Antibody Fv variants against an Anaerofustis Cro/CI family transcriptional regulator

Target, a Cro/CI family transcriptional regulator from Anaerofustis (possibly one domain of it): MKIIRKGGVKMQLRDSLNRRIVELCDERGLSINKLANMSAIPPTTVYSMFDGKCGNPSFKTIKMICDSLDMDIKDFFDSELFINLEKGFK

Starting Fv, numbered sequentially along each chain: VH: EVQLVQSGAEVKKPGESLKISCKGSGYDFTKYKIGWVRQMPGKGLEWMGYIFPILNFARYSEKFKVQVTISADKSISTAYLQWSSLKASDTAMYYCARIGDSPEGRRSLSVWGQGTLVTVSS VL: DIVMTQTPLSLSVTPGQPASISCRSSQSLVNIAGDNYLHWYLQKPGQSPQLLIYEASNRASGVPDRFSGSGSGTDFTLKISRVEAEDVGVYYCMQTRQGPFTFGQGTKVEIK

Predicted structure:
């Protein structure tokens, strides 16, 4: 996988959540705007999450995405993207 | 106007490295994926993969994931396709294309670069 | 990988006559929202490909209404109601239902 950071740097939760959203779009044949609209989330909100200038997607946002995809929340997190994440404290 | 402008044609020898570019203008470069498409001489189109600049997230077709590196530099609105060691079989035309989203052209290749001809010969 | 099969691979058409190109996918291209992620491109001689039809049936901006797309699921058709000299080139279908994206082999359209 060519996304591995140099020096063994662990992924931040925000980065993994955002990439997981893109992975699911690719799997389900959805554009970012389509997923956002299906989930009752403004597309601008999704891009603000991607930008890295705001906090993590809320748990409510993740639930809304899962509901729109007819998937369990546990399956959202069933990805290598969530293994060995950077600790949430500094 | 939305445009993708690619770097010029390249003539290289086997084993050399190469990095070709695709500069986007007329839109927010970070918000759209840029895909790469190969066309070998006299052949059809092949999907290679894409970069999503806002996430610095590249995804590859299995065929190409060990052969090339796809990347972007958001600060200059430019995507890249890169080889560490070229082979004669890399001789082809390479196109970049923006993957569309709403309001039209969703998940299609709506805007194409002009192509970069790469020739690899001894 | 989803295999895309185009027929015919070559087509010679008298100007003003209709043309029809078929594209068949090895798996359904319908997503959970009912959209068909099948697109058509034209590559004119010496040029980059250009988008003609997106999502099976929607004409891209600036594409003449003599071009139409139809079909759903696994069978799709591109029709040109009256072929003009400027329509010469290779036509490709492409699926973006799931990665990796895949193209058909191409259909070369010539005048004569």
């Amino acid at each position: 996988m060519k996304i591995i950071r140099k020096g063994g740097v662990k992924m931040q939760l925000r980065d993994s959540l955002n990439r997981r959203i893109v992975e699911l779009c690719d799997e389900r044949g959805l554009s970012i705007n389509k997923l956002a609209n299906m989930s009752a989330i403004p597309p601008t909100t999704v891009y603000s999450m991607f930008d890295g200038k705001c906090g993590n997607p809320s748990f409510k946002t993740i639930k809304m995405i899962c509901d729109s995809l007819d998937m369990d929340i546990k399956d959202f997190f069933d990805s290598e993207l969530f293994i060995n994440l950077e600790k949430g404290f500094k | 106007e939305v445009q993708l402008v690619q770097s010029g044609a390249e003539v290289k020898k086997p084993g050399e490295s190469l990095k070709i570019s695709c500069k986007g203008s007329g839109y927010d470069f970070t918000k759209y994926k840029i895909g790469w498409v190969r066309q070998m001489p006299g052949k059809g189109l092949e999907w290679m993969g894409y970069i999503f600049p806002i996430l610095n997230f590249a995804r590859y077709s299995e065929k190409f994931k060990v052969q090339v590196t796809i990347s972007a530099d958001k600060s200059i609105s430019t995507a890249y396709l890169q080889w560490s060691s070229l082979k004669a079989s890399d001789t082809a035309m390479y196109y970049c294309a923006r993957i569309g989203d709403s309001p039209e052209g969703r998940r299609s290749l709506s805007v194409w670069g002009q192509g970069t001809l790469v020739t690899v010969s001894s | 990988d989803i295999v895309m099969t185009q027929t015919p691979l070559s087509l010679s058409v008298t100007p003003g006559q209709p043309a029809s190109i078929s594209c068949r996918s090895s798996q359904s291209l319908v997503n959970i929202a009912g959209d068909n992620y099948l697109h058509w491109y034209l590559q004119k001689p010496g040029q980059s490909p250009q988008l003609l039809i997106y999502e099976a049936s929607n004409r891209a901006s600036g594409v003449p209404d003599r071009f139409s797309g139809s079909g759903s699921g696994t069978d799709f058709t591109l029709k040109i109601s009256r072929v003009e000299a400027e329509d010469v080139g290779v036509y490709y279908c492409m699926q973006t239902r799931q990665g990796p994206f895949t193209f058909g082999q191409g259909t070369k359209v010539e005048i004569k």

All structures and changes in binding described here are predictions, not measurements.

Variant 1. Heavy-chain D101N, in CDR-H3, is predicted to be very harmful relative to the starting design, which is the first reference. The aspartate hydrogen-bonds to target S31 and N33 and to the backbone of target I32 and N33. With asparagine, the complex cannot be modelled reliably. The two side chains are similar in size, so the likely problem is chemical: an amide lacks the negative charge and puts a hydrogen-bond donor where the carboxylate offers an acceptor.

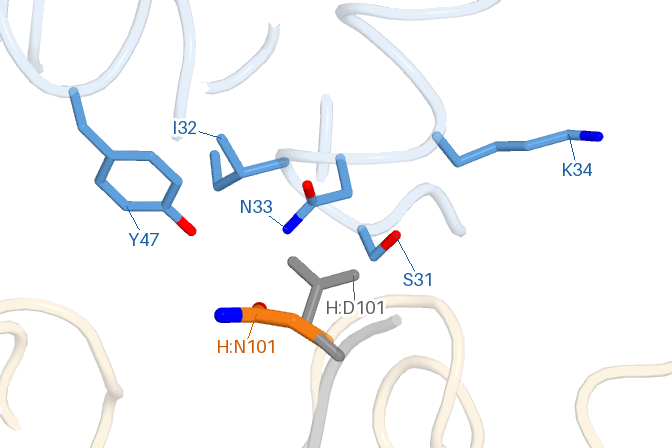
Heavy-chain D101N laid onto the reference pose, with the old side chain gray, the new one orange, and target S31, I32, N33, K34 and Y47 blue. In every panel, a dashed line is a polar contact in that particular model; the text counts only contacts that most of the models share.

Variant 2. Heavy-chain L55W, in CDR-H2, gives a much poorer predicted binder. The leucine lies against target N18, R19 and F50 and makes a backbone hydrogen bond to R19. The tryptophan variant has no dependable placement on the target, so its contacts are unknown. The indole is plausibly too large for this space between helices.

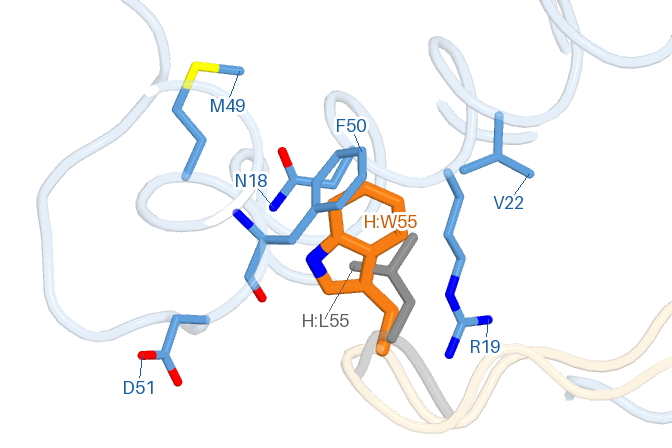
Heavy-chain L55W superimposed on the reference pose, near target N18, R19, V22 and F50.

Variant 3. Heavy-chain L55I/N56E is predicted to be helpful. Isoleucine keeps the packing against target N18, R19 and F50 and also reaches V22, although the backbone hydrogen bond from position 55 disappears. Glutamate at 56 makes the same backbone hydrogen bond to target R19 as asparagine. A closer hydrophobic fit at 55 is a reasonable explanation, but neither mutation is tested alone. Both are carried forward in the new reference.

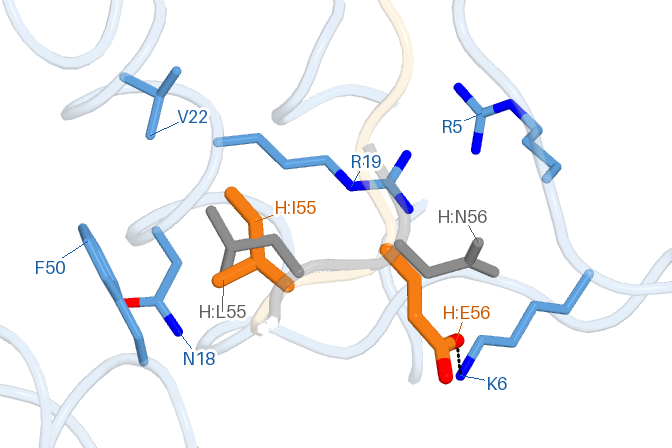
Heavy-chain L55I/N56E with target N18, R19, V22 and F50.

Variant 4. Light-chain R97Y, in CDR-L3, is a poorer predicted binder than the reference. The arginine hydrogen-bonds to the backbone of target E27 and rests against R28, whereas tyrosine makes only a backbone-to-backbone hydrogen bond with target G29. Light-chain I32 also loses its contact with target L30. A broad, rigid ring may sit badly here and disturb the neighbouring loop.

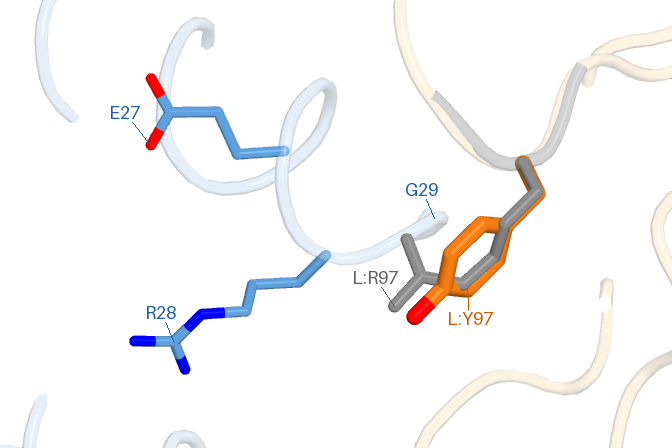
Light-chain R97Y beside target E27, R28 and G29.

Variant 5. Light-chain G99L, also in CDR-L3, yields a better predicted binder. Glycine only grazes target D26, while leucine packs against it. Heavy-chain R59 loses its contact with target E23, evidently at an acceptable cost. The added side chain probably fills spare room beside the target aspartate, which the heavy chain engages through polar groups. This variant becomes the reference.

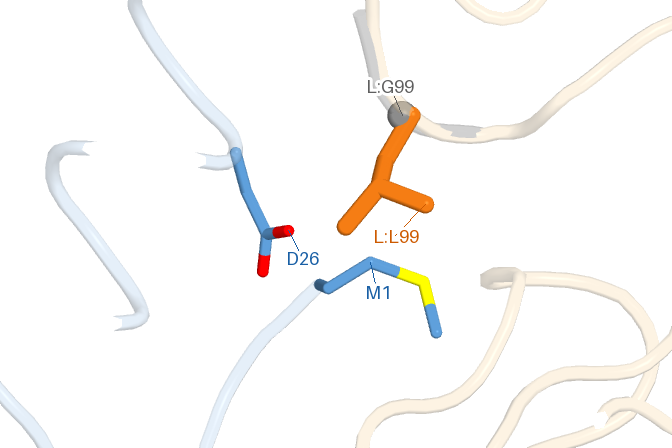
Light-chain G99L with target M1 and D26.

Variant 6. Heavy-chain K31T, in CDR-H1, is predicted to be harmless, with no clear gain. Both lysine and threonine lean against target Y47, which suggests that this contact needs neither a long side chain nor a positive charge. The reference keeps lysine.

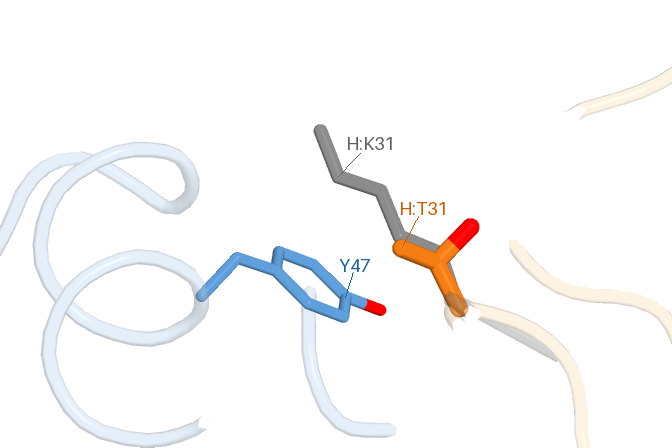
Heavy-chain K31T next to target Y47.

Variant 7. Heavy-chain I55Y is predicted to be strongly harmful. Isoleucine fits among target N18, R19, V22 and F50, but with tyrosine no trustworthy arrangement of the complex emerges. Together with the tryptophan result, this suggests a site that accepts a compact aliphatic side chain and has too little room for a large aromatic one.

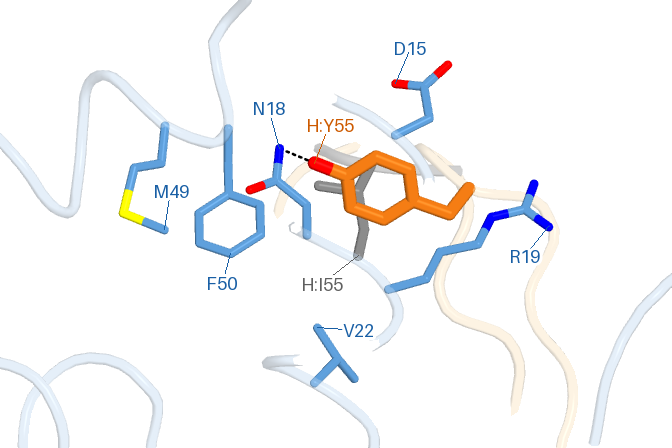
Heavy-chain I55Y among target N18, R19, V22 and F50.

Variant 8. Heavy-chain F57E, in CDR-H2, makes a far poorer predicted binder. The phenyl ring covers target R19, V22 and E23 along a helix, and glutamate touches only R19. Heavy-chain I55 also loses its packing against target R19, and heavy-chain E56 its backbone hydrogen bond to that residue. The mutation probably costs hydrophobic burial while bringing a negative charge close to target E23.

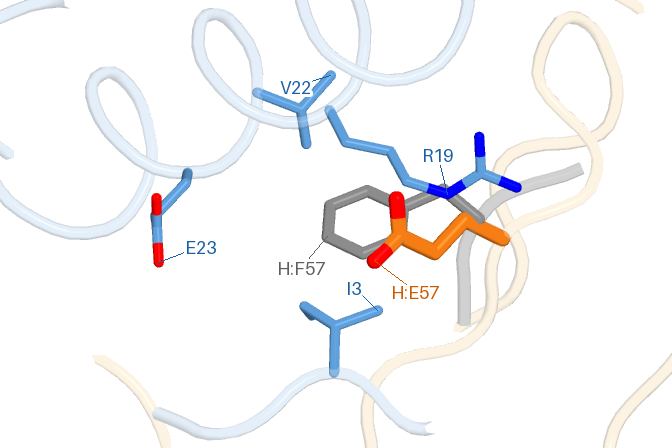
Heavy-chain F57E with target I3, R19, V22 and E23.

Variant 9. Heavy-chain F52M, in CDR-H2, is predicted to be very harmful. Phenylalanine sits against a hydrophobic patch formed by target V22, I32 and F50. Methionine keeps V22 and F50 but misses I32, and heavy-chain I55 loses target V22. A new salt bridge from heavy-chain R107 to target D26 does not make up the difference. Hydrophobicity alone seems insufficient: a thin, flexible chain is unlikely to cover the patch as a flat ring does.

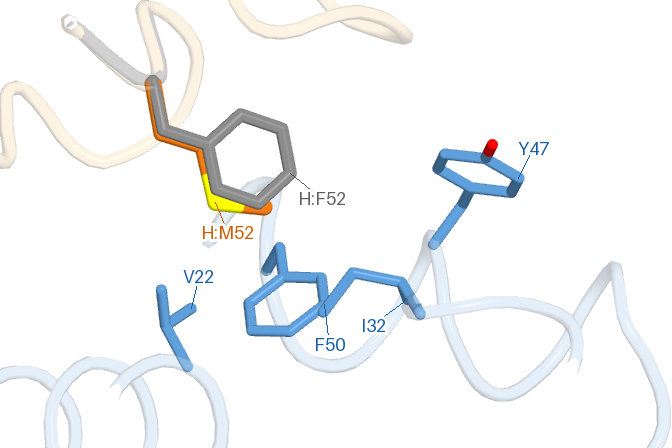
Heavy-chain F52M facing target V22, I32, Y47 and F50.

Variant 10. Light-chain A33G, in CDR-L1, leaves predicted binding about the same. Alanine and glycine each make only glancing contact with target K34, so the methyl group appears to contribute little. Alanine stays in the reference.

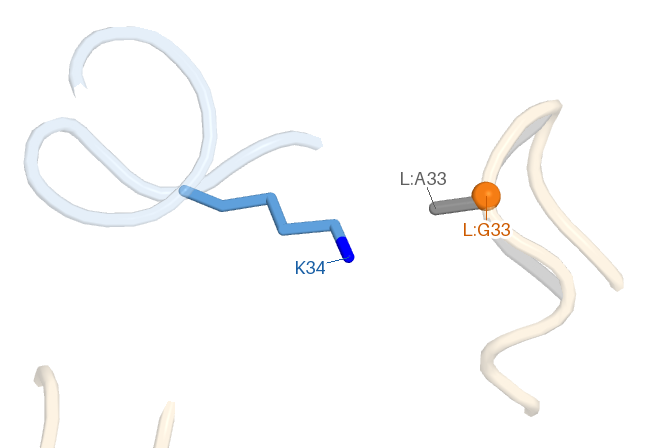
Light-chain A33G near target K34.

Variant 11. Heavy-chain E56W is predicted to be harmless. The backbone hydrogen bond to target R19 persists, and heavy-chain framework residue Y60 picks up a contact with target K2. Tolerance of such a different side chain fits a position that works through its backbone. It also hints, without proving it, that position 55 matters more in variant 3. The reference is unchanged.

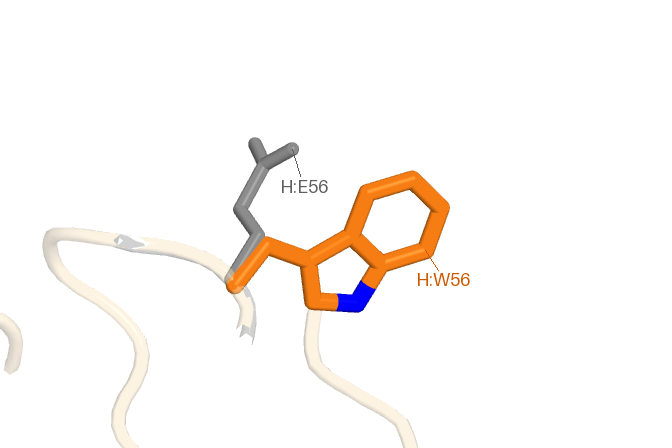
Heavy-chain E56W, with no target residue near enough to be drawn.

Variant 12. Light-chain Y37M, in CDR-L1, is a better predicted binder. Tyrosine packs against target G29 and methionine hardly reaches it, so the direct contact does not explain the gain. Elsewhere, heavy-chain R107 gains a hydrogen bond to the backbone of target G29, and light-chain I32 gains packing against target R28 and L69. Heavy-chain R106 is also no longer close to the like charge of target K34. The slimmer side chain may let the surrounding loops settle more favorably. The mutation joins the reference.

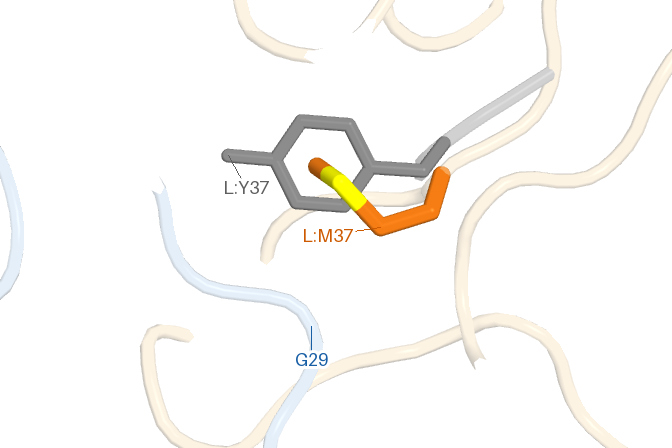
Light-chain Y37M beside target G29.

Variant 13. Light-chain R97L is predicted to be harmless. Leucine gives up the arginine's hydrogen bond to the target E27 backbone and its packing against R28, and shows only a backbone-to-backbone hydrogen bond with G29. Tyrosine shows the same pattern in variant 4, so those arginine contacts appear dispensable. The tyrosine's penalty may instead reflect its shape or the different reference. Arginine is retained.

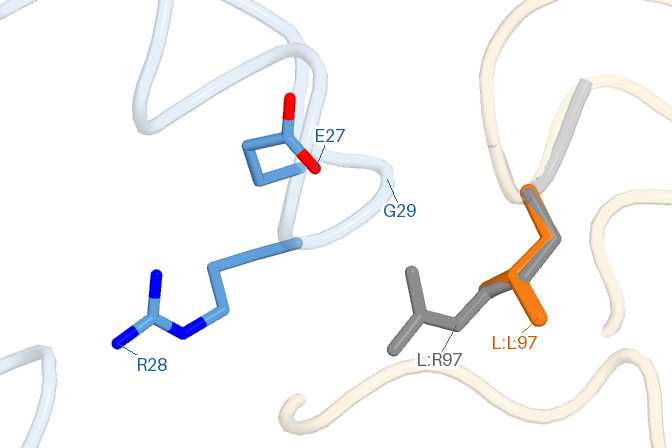
Light-chain R97L with target E27, R28 and G29.

Variant 14. Heavy-chain F57Y is neither a better nor a poorer predicted binder. Tyrosine still covers target R19 and V22, though no longer E23. Heavy-chain R107 gains a salt bridge to target D26, while light-chain I32 loses target R28. Set against the glutamate result, this suggests that the aromatic ring is what counts and that a hydroxyl is tolerated. Phenylalanine remains in the reference.

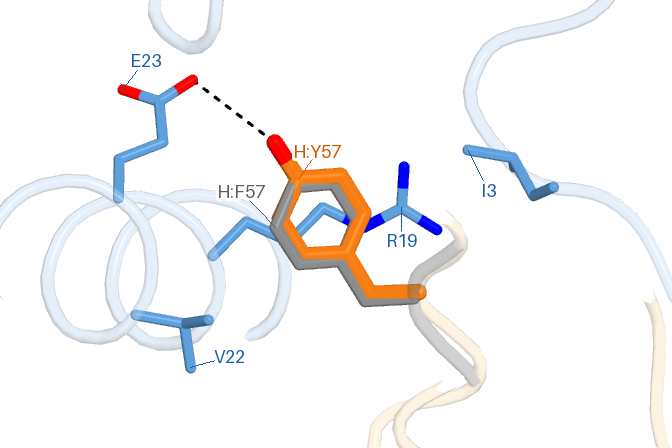
Heavy-chain F57Y alongside target I3, R19, V22 and E23.

Variant 15. Heavy-chain F52H is predicted to be harmful. Histidine only brushes target V22, I32 and F50, where phenylalanine packs against them all. Heavy-chain I55 loses target V22, and heavy-chain R107 loses its hydrogen bond to the target G29 backbone. New polar contacts link heavy-chain I55, S102 and R107 to target R19, N33 and D26, respectively, but do not compensate. The smaller, more polar ring is probably a poor match for the hydrophobic patch.

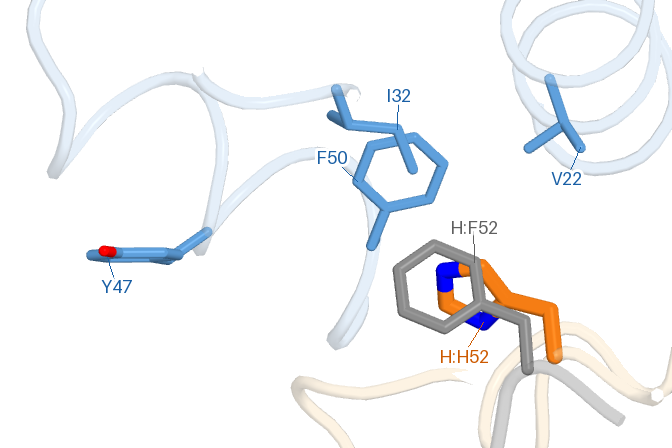
Heavy-chain F52H with target V22, I32, Y47 and F50.

Variant 16. Heavy-chain I55R produces a much poorer predicted binder. The isoleucine's packing against target N18, R19, V22 and F50 is gone, and arginine instead forms a salt bridge with target D15 while lying near the positive charge of R14. Among other shifts, heavy-chain E56 loses its backbone hydrogen bond to target R19, heavy-chain F57 loses target E23, and heavy-chain R106 again approaches target K34. The long, charged side chain apparently cannot use the hydrophobic site, and an ion pair outside it is no substitute.

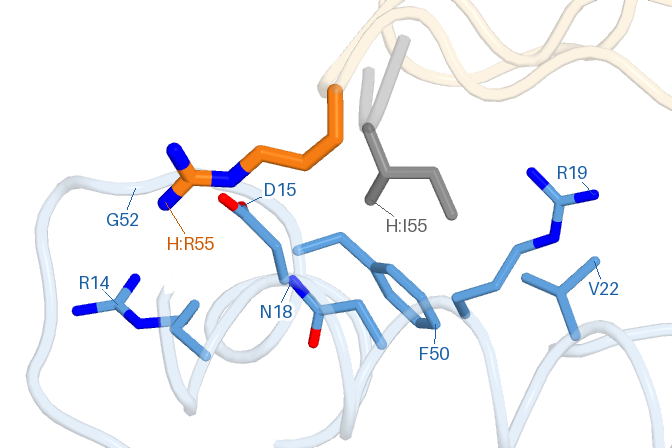
Heavy-chain I55R among target R14, D15, N18, R19, V22 and F50.

Variant 17. Heavy-chain D101G is predicted to be harmful. Glycine makes no lasting contact with the target, so the aspartate's hydrogen bonds to target S31, I32 and N33 vanish. Heavy-chain S102 also loses its packing against target N33, although heavy-chain R107 gains a salt bridge to target D26. As with asparagine, the missing carboxylate is the likely cause. The contacts do not explain why glycine costs less.

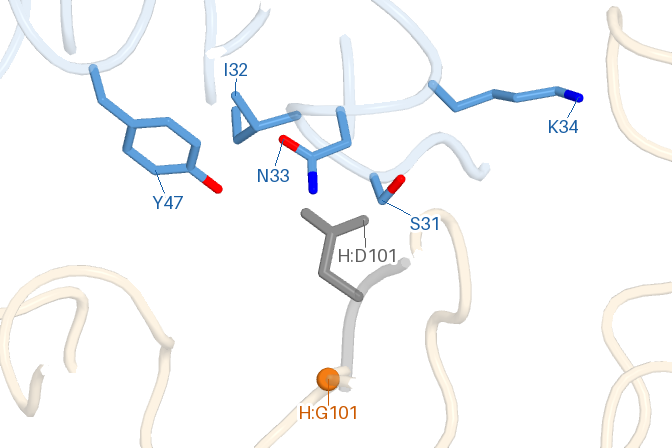
Heavy-chain D101G with target S31, I32, N33, K34 and Y47.

The best design overall is variant 12, which carries heavy-chain L55I/N56E and light-chain Y37M/G99L. It is a far better predicted binder than the starting design, and its interface is modelled with confidence.

Final Fv: VH: EVQLVQSGAEVKKPGESLKISCKGSGYDFTKYKIGWVRQMPGKGLEWMGYIFPIIEFARYSEKFKVQVTISADKSISTAYLQWSSLKASDTAMYYCARIGDSPEGRRSLSVWGQGTLVTVSS VL: DIVMTQTPLSLSVTPGQPASISCRSSQSLVNIAGDNMLHWYLQKPGQSPQLLIYEASNRASGVPDRFSGSGSGTDFTLKISRVEAEDVGVYYCMQTRQLPFTFGQGTKVEIK

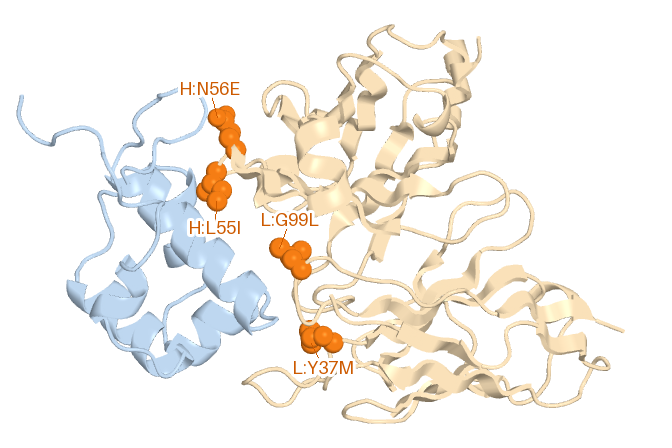
The whole final complex, with the target pale blue, the binder pale orange and the side chains that differ from the start as orange spheres.

Against this target, the predictions favor a closely fitted hydrophobic CDR-H2 over target V22, I32 and F50 and the adjoining N18 and R19. Heavy-chain position 52 does best with phenylalanine, and neither methionine nor histidine replaces it. Heavy-chain 55 suits a compact aliphatic residue, isoleucine in the best design, while tryptophan, tyrosine and arginine all carry large predicted penalties. Heavy-chain 57 favors an aromatic ring, either phenylalanine or tyrosine, over glutamate.

On the polar side, the predictions favor aspartate at heavy-chain 101, where it can accept hydrogen bonds from target S31 to N33 at the start of a helix. In the final model, target D26 forms salt bridges with heavy-chain K33 and R59 and a hydrogen bond with heavy-chain Y50. Heavy-chain R107 and light-chain N31 hold the target backbone around G29, and light-chain D35 pairs with target K34. These supporting residues are not varied, so their importance is inferred from the structure alone.

In the light chain, the predictions favor leucine over glycine at 99, against target D26, and methionine over tyrosine at 37, near target G29. Light-chain 97 accepts arginine or leucine, with tyrosine best avoided. Heavy-chain 31 and 56 and light-chain 33 tolerate the mutations tried and look like the safest places to vary. What the predictions most disfavor is removing the carboxylate at heavy-chain 101, or bringing charge or an ill-fitting shape into the hydrophobic contacts of CDR-H2.